Target, the ribonuclease P protein component from Bacillota: MFELPRRRMLKRRNDFQRVYRKGRSLANRYFVLYVFESEELAGRVGFAAGKKLGCAVKRNRVKRLLRESYRLHQQELRPGVALLLVGRQAMLDVKCPVVEKAFISLGRKAGIFKKD

Starting nanobody, numbered sequentially along the chain: QVQLVESGGGLVQPGGSLRLSCAASGRSFDWFAMNWVRQPPGKGLEWVSGISQDGDFKTYADSVEGRFTIIRDNDKKMVYLQMTSLKTEDTAVYYCARTDIEDADFAYEGQGTQVTVSS

Folding the sequences together gives this model.
């Protein structure tokens, strides 16, 4: 249920490009969420952190926080979407509960969750 | 390449209203989610609001939610920020910006428009 295997990742450059070029995007203070309607890429997810965040340790921490927030709520996602989450500098000073709340809030506004 | 020109700022009293406009040029306007960001005096940029490419999804900073409304018109290549119930802490230079898809920074190119909220 909470496992996030590698095959669910957006790992091909072309797939990543499709989501972020063609997906709808919304931002909050902590990250940008891209949503791409696609049966081919449904259920796939990508995590990114820009080089402005600093060293690899900082960037990997940002990606891990995003991944954990996604992983804990992935069963709540509606079918037919691929997601890309791109971390912002404000994430460097927060912990997982803050990012998790921000993910739920932004995801609801983006319509990525199953209806009740 | 999109060029962005902000307008509609001015001096208003607390509780007042103002509508900011952003005119875009170029053929790729509707490829980008658009945002309003602002720079208060002596501070860095802060994100205010965002709107998806087709206008279906809108987001707001907690400090402005319920008071500001973001709107886009892709046919006219315009983005607007309708501001109501203005507070002195809303005083800033406001910029229209597209989402930078490479590193989540906002790409803005305009001079901005000054909003001053003062008694």
């Amino acid at each position: 249920m909470f496992e996030l295997p590698r095959r669910r990742m957006l790992k091909r450059r072309n797939d990543f490009q499709r989501v972020y070029r063609k997906g709808r995007s919304l931002a909050n203070r902590y990250f940008v969420l891209y949503v791409f309607e696609s049966e081919e890429l449904a259920g796939r997810v990508g995590f990114a952190a820009g080089k402005k965040l600093g060293c690899a340790v900082k960037r990997n921490r940002v990606k891990r926080l995003l991944r954990e927030s996604y992983r804990l709520h992935q069963q709540e996602l509606r079918p037919g979407v691929a997601l890309l989450l791109v971390g912002r500098q404000a994430m460097l000073d927060v912990k997982c509960p803050v990012v998790e709340k921000a993910f739920i809030s932004l995801g609801r506004k983006a319509g990525i969750f199953k209806k009740d | 390449q999109v060029q962005l020109v902000e307008s509609g700022g001015g001096l208003v009293q607390p509780g007042g209203s103002l509508r900011l406009s952003c005119a875009a040029s170029g053929r790729s306007f509707d490829w980008f989610a658009m945002n309003w960001v602002r720079q208060p005096p002596g501070k860095g940029l802060e994100w205010v609001s965002g709107i998806s490419q087709d206008g279906d999804f809108k987001t707001y900073a907690d400090s402005v939610e319920g008071r500001f409304t973001i709107i886009r018109d892709n046919d006219k290549k315009m983005v607007y920020l309708q501001m109501t119930s203005l507070k002195t802490e809303d005083t800033a230079v406001y910029y229209c910006a597209r989402t930078d898809i490479e590193d989540a920074d906002f790409a803005y190119e305009g001079q901005g428009t000054q909003v001053t909220v003062s008694s």

Every structure and binding outcome here is computed, and none comes from a measurement.

## Mutant 1: Asp105→Ser

With Asp105→Ser in the binder's CDR3 loop, predicted binding comes out about equal to that of the parent, the best design so far. The mutation trades a negative charge for a small hydroxyl. Neither version docks in a reliable position, so there are no contacts to compare, and the starting design remains the parent.

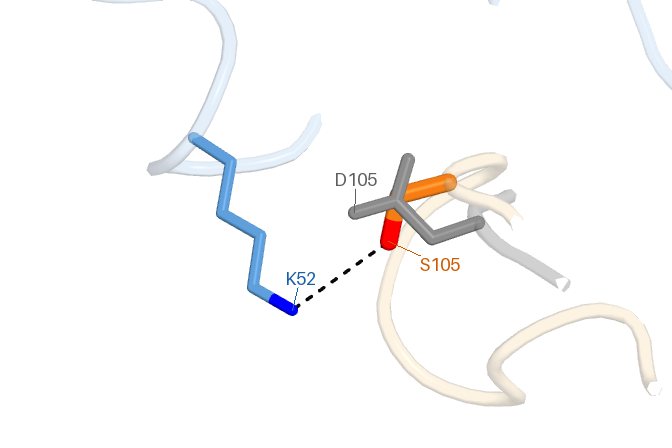
Asp105→Ser beside target Lys52, with the old side chain in gray, the new one in orange and the target in blue. The close-ups each come from a single predicted structure, whose polar contacts are dashed; some don't hold up in repeat predictions, and the text doesn't count them.

## Mutant 2: Asp54→Tyr

The sequence containing Asp54→Tyr is predicted to bind the target more loosely. An acidic side chain in CDR2 gives way to a large aromatic ring. The lost charge may matter against a target so rich in lysine and arginine, but the binder's placement is too uncertain to confirm this. Asp54 stays.

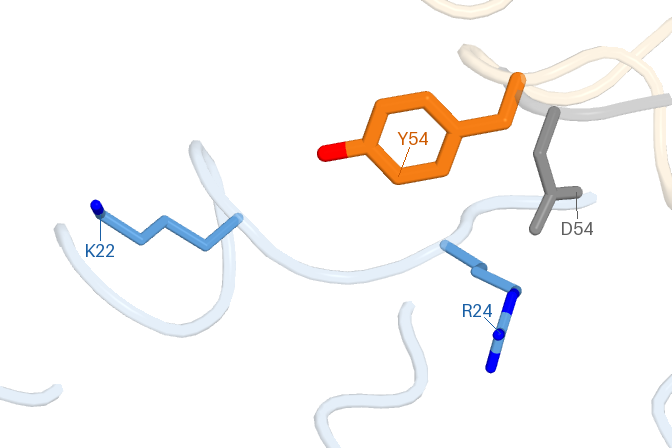
Asp54→Tyr, shown with target Lys22 and Arg24.

## Mutant 3: Ile101→Phe + Glu102→Leu

Set against the parent, the Ile101→Phe + Glu102→Leu mutant is judged worse in predicted binding. Together the mutations make this part of CDR3 more hydrophobic and remove a charge. The binder still has no well-defined site, so contacts cannot explain the loss or assign it to either change. Both are dropped.

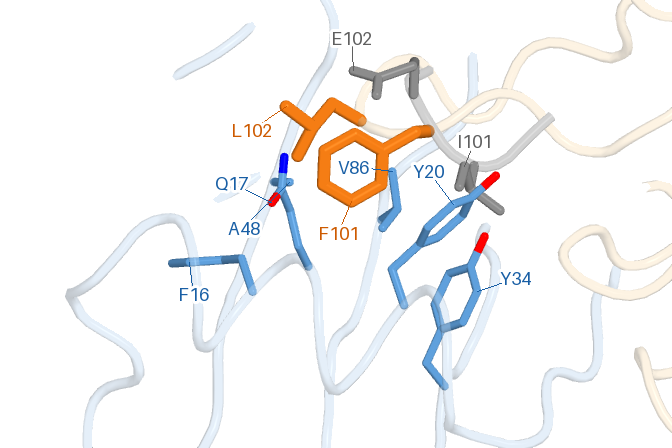
Ile101→Phe + Glu102→Leu, shown with target Phe16, Gln17, Tyr20, Tyr34, Ala48 and Val86.

## Mutant 4: Thr59→Leu

The computed binding outcome for Thr59→Leu, relative to the parent, is a loss. On the strand leaving CDR2, leucine takes away a hydroxyl and the branched shape that suits threonine to β-strands. With the docking unresolved before and after, it is unclear whether either property is responsible. The parent keeps Thr59.

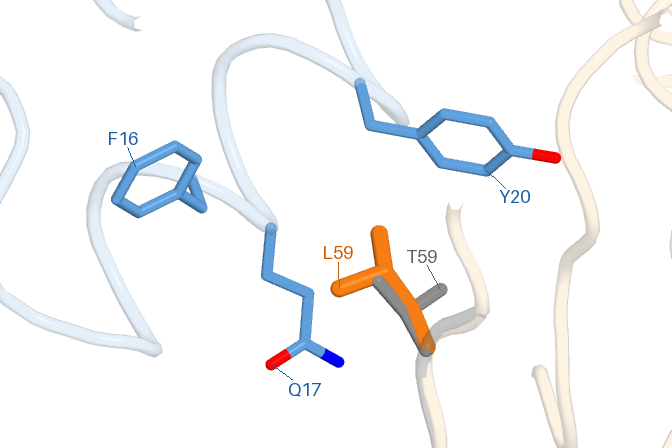
Thr59→Leu, with the old binder laid onto the new pose and target Phe16, Gln17 and Tyr20 drawn.

## Mutant 5: Ser52→Ile

For this binder, Ser52→Ile is predicted to hinder binding. A small polar residue near the start of CDR2 becomes a bulkier, branched, nonpolar one. There is no trustworthy model of the complex to show why this hurts, and the mutation is discarded.

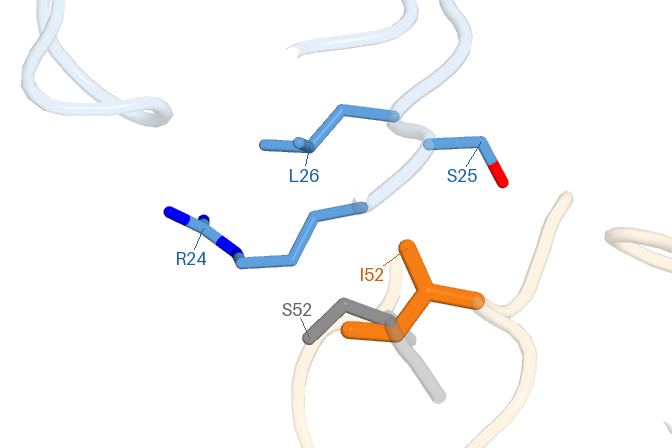
Ser52→Ile, shown with target Arg24, Ser25 and Leu26.

## Mutant 6: Ser52→Gln

The Ser52→Gln mutant's modelled grip on the target is looser than the parent's. Its placement is again uncertain. Since polar glutamine and nonpolar isoleucine both fall short of serine, small size may matter more than polarity at binder position 52. Serine is retained.

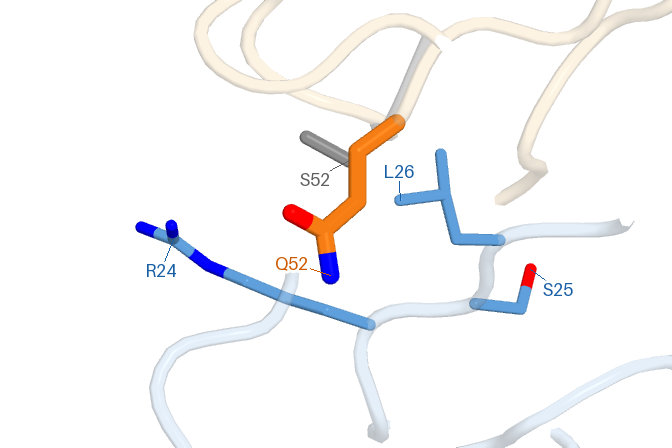
Ser52→Gln, shown with target Arg24, Ser25 and Leu26.

## Mutant 7: Ala33→Leu + Asp100→Glu

With Ala33→Leu + Asp100→Glu, predicted binding comes out stronger than for the parent. The binder now settles into a defined position. Its Leu33, at the end of CDR1, lies against Ser25, Leu26 and Ala27 on a target β-strand, while its Glu100 in CDR3 only grazes target Tyr34.

Leucine plausibly reaches a largely nonpolar patch that alanine is too short to cover, though this pair alone cannot separate the two effects. The double mutant becomes the parent.

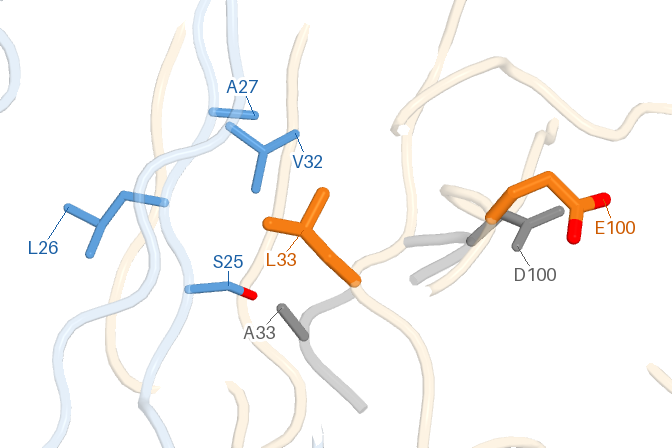
Ala33→Leu + Asp100→Glu, shown with target Ser25, Leu26, Ala27 and Val32.

## Mutant 8: Asn35→Met + Asp103→Glu

The sequence containing Asn35→Met + Asp103→Glu is expected to bind about as tightly as the parent. Just past CDR1, Met35 rests on target Arg88, which asparagine only brushed. In CDR3 the reverse happens, as Glu103 scarcely reaches the target Gly50 that aspartate sat against.

Elsewhere, binder Gln53 gains a hydrogen bond to the backbone of target Gly23. The salt bridge from binder Glu65 to target Lys109 is lost, as are hydrogen bonds from binder Thr99 to target Arg88 and from the binder's Ile101 backbone to target Tyr34. Gains and losses appear to cancel, and the parent is unchanged.

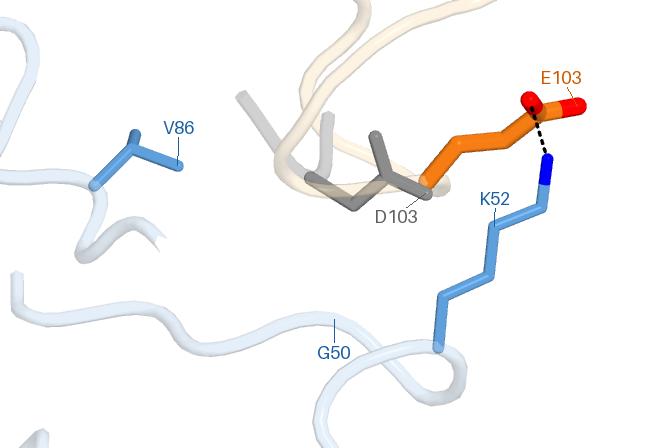
Asp103→Glu, shown with target Gly50, Lys52 and Val86.

## Mutant 9: Glu102→Trp + Phe106→Asp

Compared with the parent, the Glu102→Trp + Phe106→Asp mutant is predicted to bind worse. In the parent's CDR3, Glu102 hydrogen-bonds to target Gln17, lies against target Tyr20 and bonds to that tyrosine through its backbone. Trp102 instead leans on target Phe16 and makes a backbone-to-backbone hydrogen bond with target Gly50. At binder position 106, ring packing against target Arg88 is exchanged for a salt bridge.

The neighbors shift too. Binder Asp105 leaves target Lys52 for target Gln89, binder Asp103 takes up that lysine, and binder Ile101 loses its backbone bond to target Tyr34. The new contacts apparently do not repay the old ones, though neither mutation can be singled out. Neither is kept.

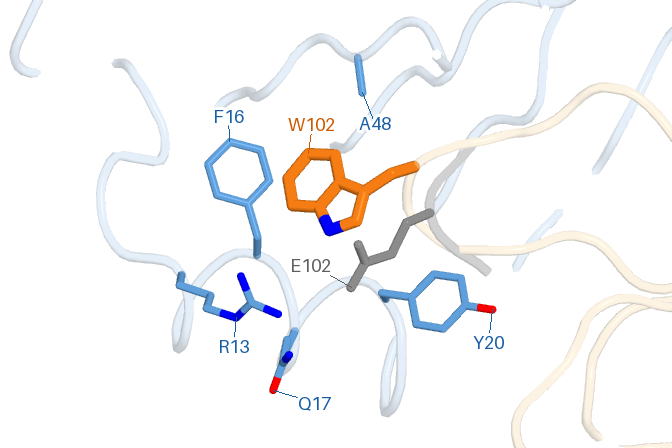
Glu102→Trp, shown with target Arg13, Phe16, Gln17, Tyr20 and Ala48.

## Mutant 10: Ser52→Lys + Glu100→Asp

The predicted binding outcome for Ser52→Lys + Glu100→Asp is a large loss against the parent. Beforehand, binder Ser52 lightly touches target Ser25, and binder Glu100 does the same at target Tyr34. Afterward the binder has no reliable docking position at all. A long, positive lysine could crowd the target strand or be repelled by target Arg24, but the pair by itself does not establish the cause. The parent stands.

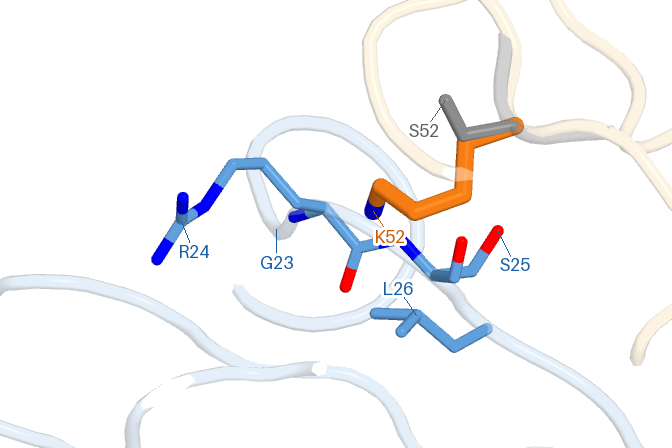
Ser52→Lys, with the mutant laid onto the earlier design's pose and target Gly23, Arg24, Ser25 and Leu26 drawn.

## Mutant 11: Glu100→Asp

For this binder, Glu100→Asp alone is predicted to help binding. The residue itself stays marginal, trading a faint contact with target Tyr34 for one with target Tyr20, so the benefit probably comes from how the rest of CDR3 sits. Binder Ile101 gains packing against target Phe16 and moves its backbone hydrogen bond from target Tyr34 to Tyr20. Binder Asp103 comes up against target Lys52, while binder Glu102 gives up its bond to target Gln17 and its packing on Tyr20.

This mutant becomes the parent. It differs from the start only by Ala33→Leu, so the leucine accounts for the gain in mutant 7. It also differs from mutant 10 only at position 52, which ties that loss to the lysine.

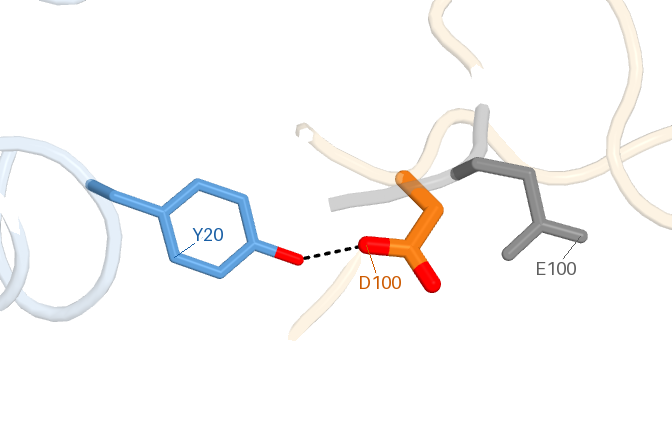
Glu100→Asp, shown with target Tyr20.

## Mutant 12: Phe57→Trp

The Phe57→Trp mutant's predicted grip on the target is tighter than before. In CDR2, phenylalanine covers target Arg24 and Leu26. The larger indole keeps those contacts and extends to target Ser25, Val35 and Ala110, spanning from the sheet to a neighboring helix.

Around it, binder Asp54 and Asp56 form salt bridges with target Arg24, and binder Gln53 packs against the same arginine. Binder Leu33 loses its packing on target Ser25 and Ala27, and binder Ile101 loses its backbone bond to target Tyr20. Broader nonpolar burial and better charge pairing seem to outweigh these costs. Trp57 joins Leu33 in the new parent.

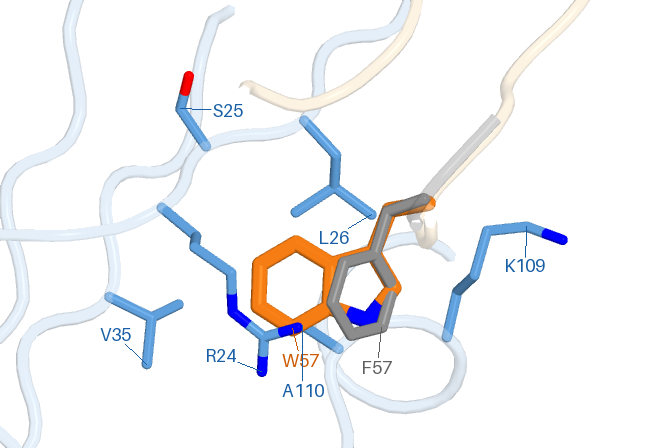
Phe57→Trp, shown with target Arg24, Ser25, Leu26, Val35, Lys109 and Ala110.

## Mutant 13: Gln53→Ser

With Gln53→Ser, computed binding comes out far weaker than for the parent. The CDR2 glutamine lies along target Arg24 and hydrogen-bonds to both the backbone and the side chain of target Ser25. Serine makes no lasting contact with the target. It is polar too, but presumably too short to reach the strand. Gln53 stays.

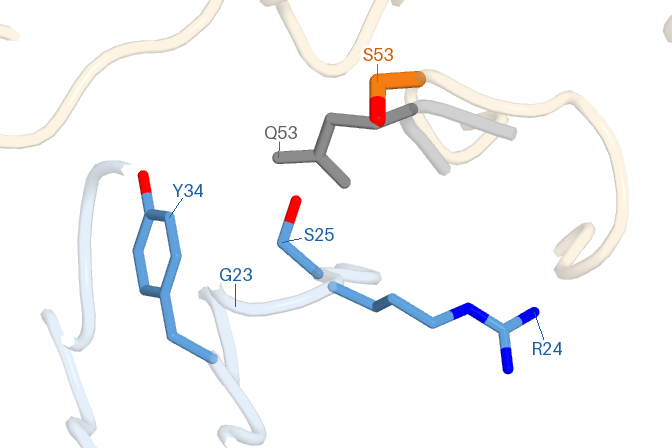
Gln53→Ser, shown with target Gly23, Arg24, Ser25 and Tyr34.

## Mutant 14: Ser28→Thr + Ala104→Gly

The sequence containing Ser28→Thr + Ala104→Gly is predicted to bind more loosely. Binder position 28, in CDR1, has no consistent contact as either residue. In CDR3, Ala104 sits on target Val86 and hydrogen-bonds through its backbone to target Arg88, whereas glycine merely skims target Gly50 and Gly87.

Binder Leu33 picks up target Ser25 and binder Ile101 picks up target Val86, but binder Trp31 comes off target Arg21. Losing the alanine methyl and loosening the loop is the likelier explanation, although the mutations are not tested separately. Both are dropped.

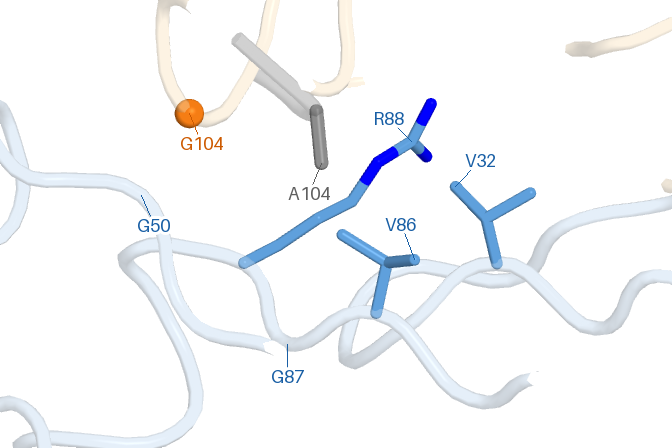
Ala104→Gly, shown with target Val32, Gly50, Val86, Gly87 and Arg88.

## Mutant 15: Leu33→Tyr

Set against the parent, the Leu33→Tyr mutant is judged far worse in predicted binding. The leucine nestles against target Leu26 and Val32, and with tyrosine the complex no longer has a dependable arrangement. Since alanine also does worse here, the patch seems to suit a medium aliphatic side chain, with too little room for a rigid ring carrying a hydroxyl. Leu33 is retained.

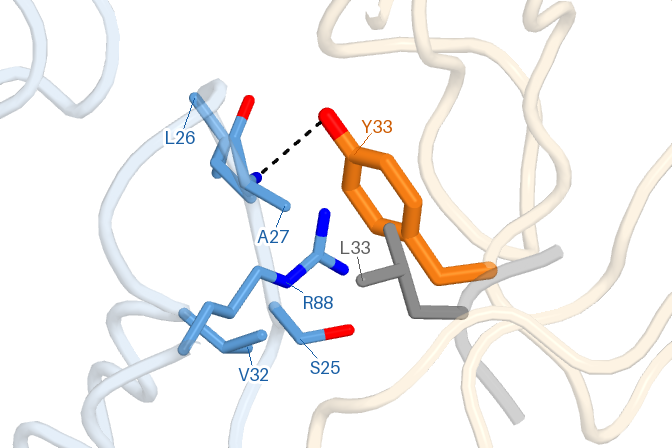
Leu33→Tyr, shown with target Ser25, Leu26, Ala27, Val32 and Arg88.

## Mutant 16: Ala104→Glu

The modelled binding outcome for Ala104→Glu, relative to the parent, is a large loss. Alanine's packing on target Val86 and its backbone bond to target Arg88 give way to a glancing contact with target Lys52. Binder Thr99 also loses its hydrogen bond to that arginine, binder Asp105 stops packing against it, and binder Thr59 comes away from target Lys109.

An acid might seem a good match for a basic target, but this position faces a nonpolar valine, where a long charged side chain probably cannot fit. The parent keeps Ala104.

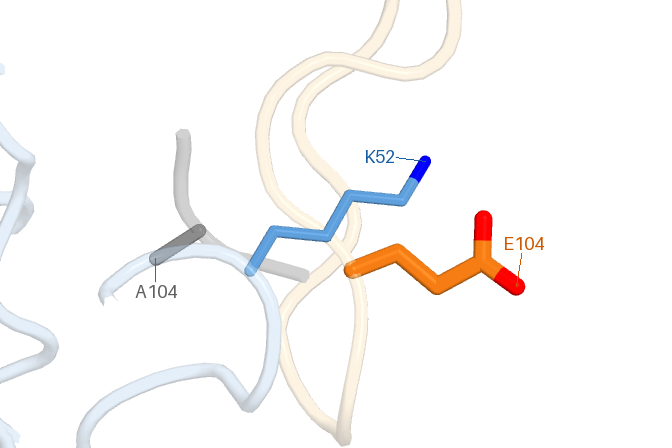
Ala104→Glu, with the old binder laid onto the new pose and target Lys52 drawn.

## Mutant 17: Ile101→Met + Ala104→Asp

For this binder, Ile101→Met + Ala104→Asp is predicted to hinder binding severely. Methionine keeps isoleucine's contacts with target Tyr20 and Leu84, and adds packing on target Val86 and a backbone hydrogen bond to the tyrosine. Binder Asp104 leaves target Val86 and Arg88 for target Gly50, Lys52 and Leu53, bonding to the backbone of the last.

These contacts look reasonable and do not by themselves explain so large a drop. Still, glycine, glutamate and aspartate at 104 all lose alanine's contacts, which suggests a shared cause without clearing Met101. Neither mutation is carried forward.

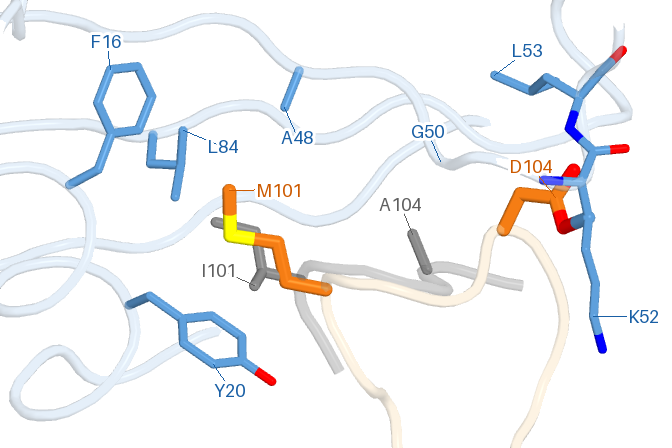
Ile101→Met + Ala104→Asp, shown with target Phe16, Tyr20, Ala48, Gly50, Lys52, Leu53 and Leu84.

## Mutant 18: Trp31→Arg + Trp57→Arg

The Trp31→Arg + Trp57→Arg mutant's expected grip on the target is far looser than before. In CDR1, Trp31 rests on target Arg21, and its replacement puts a positive charge next to that arginine. Binder Arg57 likewise sits close to target Arg24. It still packs against target Leu26 and Ala110 and bonds to the backbone of target Lys109 and Ala110, but lacks the indole's wider coverage.

Binder Leu33 regains target Ser25 and Ala27, while binder Thr59 loses target Lys109. Charge repulsion and lost aromatic packing probably both contribute, with each position's share unknown. Both tryptophans stay.

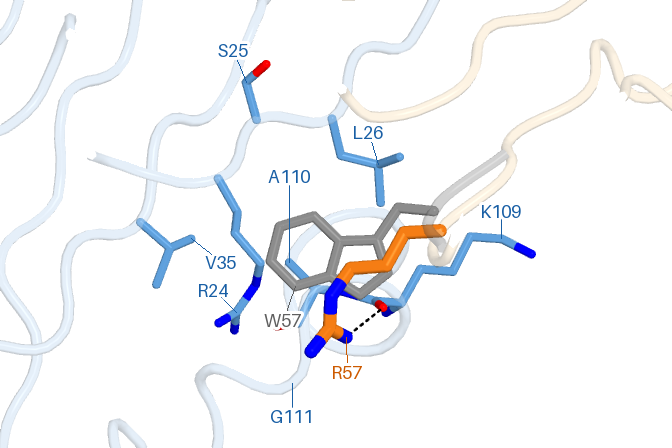
Trp57→Arg, shown with target Arg24, Ser25, Leu26, Val35, Lys109, Ala110 and Gly111.

## Mutant 19: Leu33→Tyr + Ala104→Ser

With Leu33→Tyr + Ala104→Ser, predicted binding comes out far weaker than for the parent. The parent's Leu33 contacts target Leu26 and Val32, and its Ala104 contacts target Val86 and Arg88, but the mutant cannot be placed with confidence. Tyr33 alone has the same effect in mutant 15, so this says little about serine at 104. The parent is unchanged.

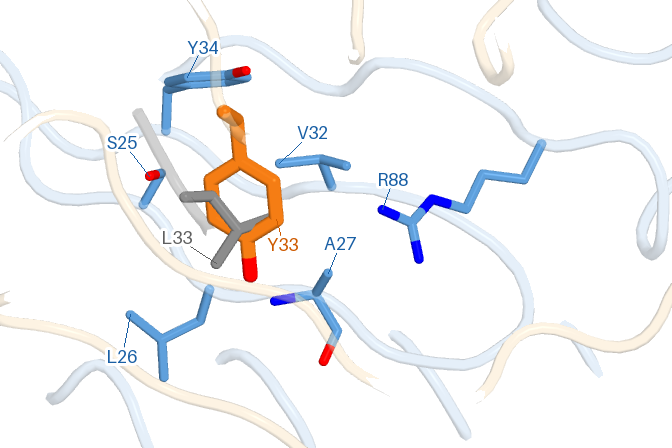
Leu33→Tyr, shown with target Ser25, Leu26, Ala27, Val32, Tyr34 and Arg88.

## The resulting design

The best design overall is mutant 12: QVQLVESGGGLVQPGGSLRLSCAASGRSFDWFLMNWVRQPPGKGLEWVSGISQDGDWKTYADSVEGRFTIIRDNDKKMVYLQMTSLKTEDTAVYYCARTDIEDADFAYEGQGTQVTVSS

It differs from the start by Ala33→Leu + Phe57→Trp. Its predicted binding is far better than the starting nanobody's, and its interface is modelled with confidence.

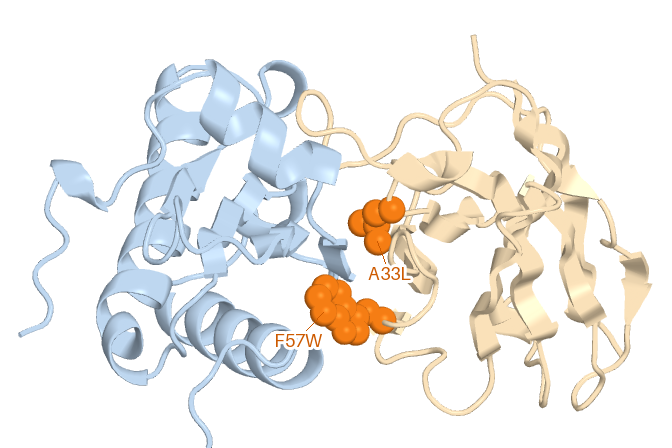
The whole final complex, with the target in pale blue, the binder in pale orange and the side chains that differ from the start as orange spheres.

## What this target wants

The predictions favor well-fitted nonpolar side chains around target Leu26. Binder position 33 does best with leucine, which also reaches target Val32. Position 57 does best with tryptophan, which stretches from target Arg24 to Val35 and Ala110. Beside this patch, the models favor a polar residue with glutamine's reach at binder position 53, to bond with target Ser25, and a small serine at 52.

In CDR3, the predictions favor aspartate over glutamate at 100, and an alanine at 104 that sits on target Val86 while its backbone bonds to target Arg88. Binder Asn35, Thr99 and Asp105 also engage that arginine. Further support comes from binder Ile101 on target Tyr20 and Leu84, binder Trp31 on target Arg21, and binder Trp47 and Thr59 around target Ala27, though their individual contributions to this interface are not isolated.

Negative charge is favored where it meets a basic partner directly, as with binder Asp54 and Asp56 at target Arg24, and binder Asp103 at target Lys52. The predictions argue against acids at binder position 104, tyrosine at 33, a shortened side chain at 53, larger residues at 52, and positive charges facing the target's Arg21 and Arg24.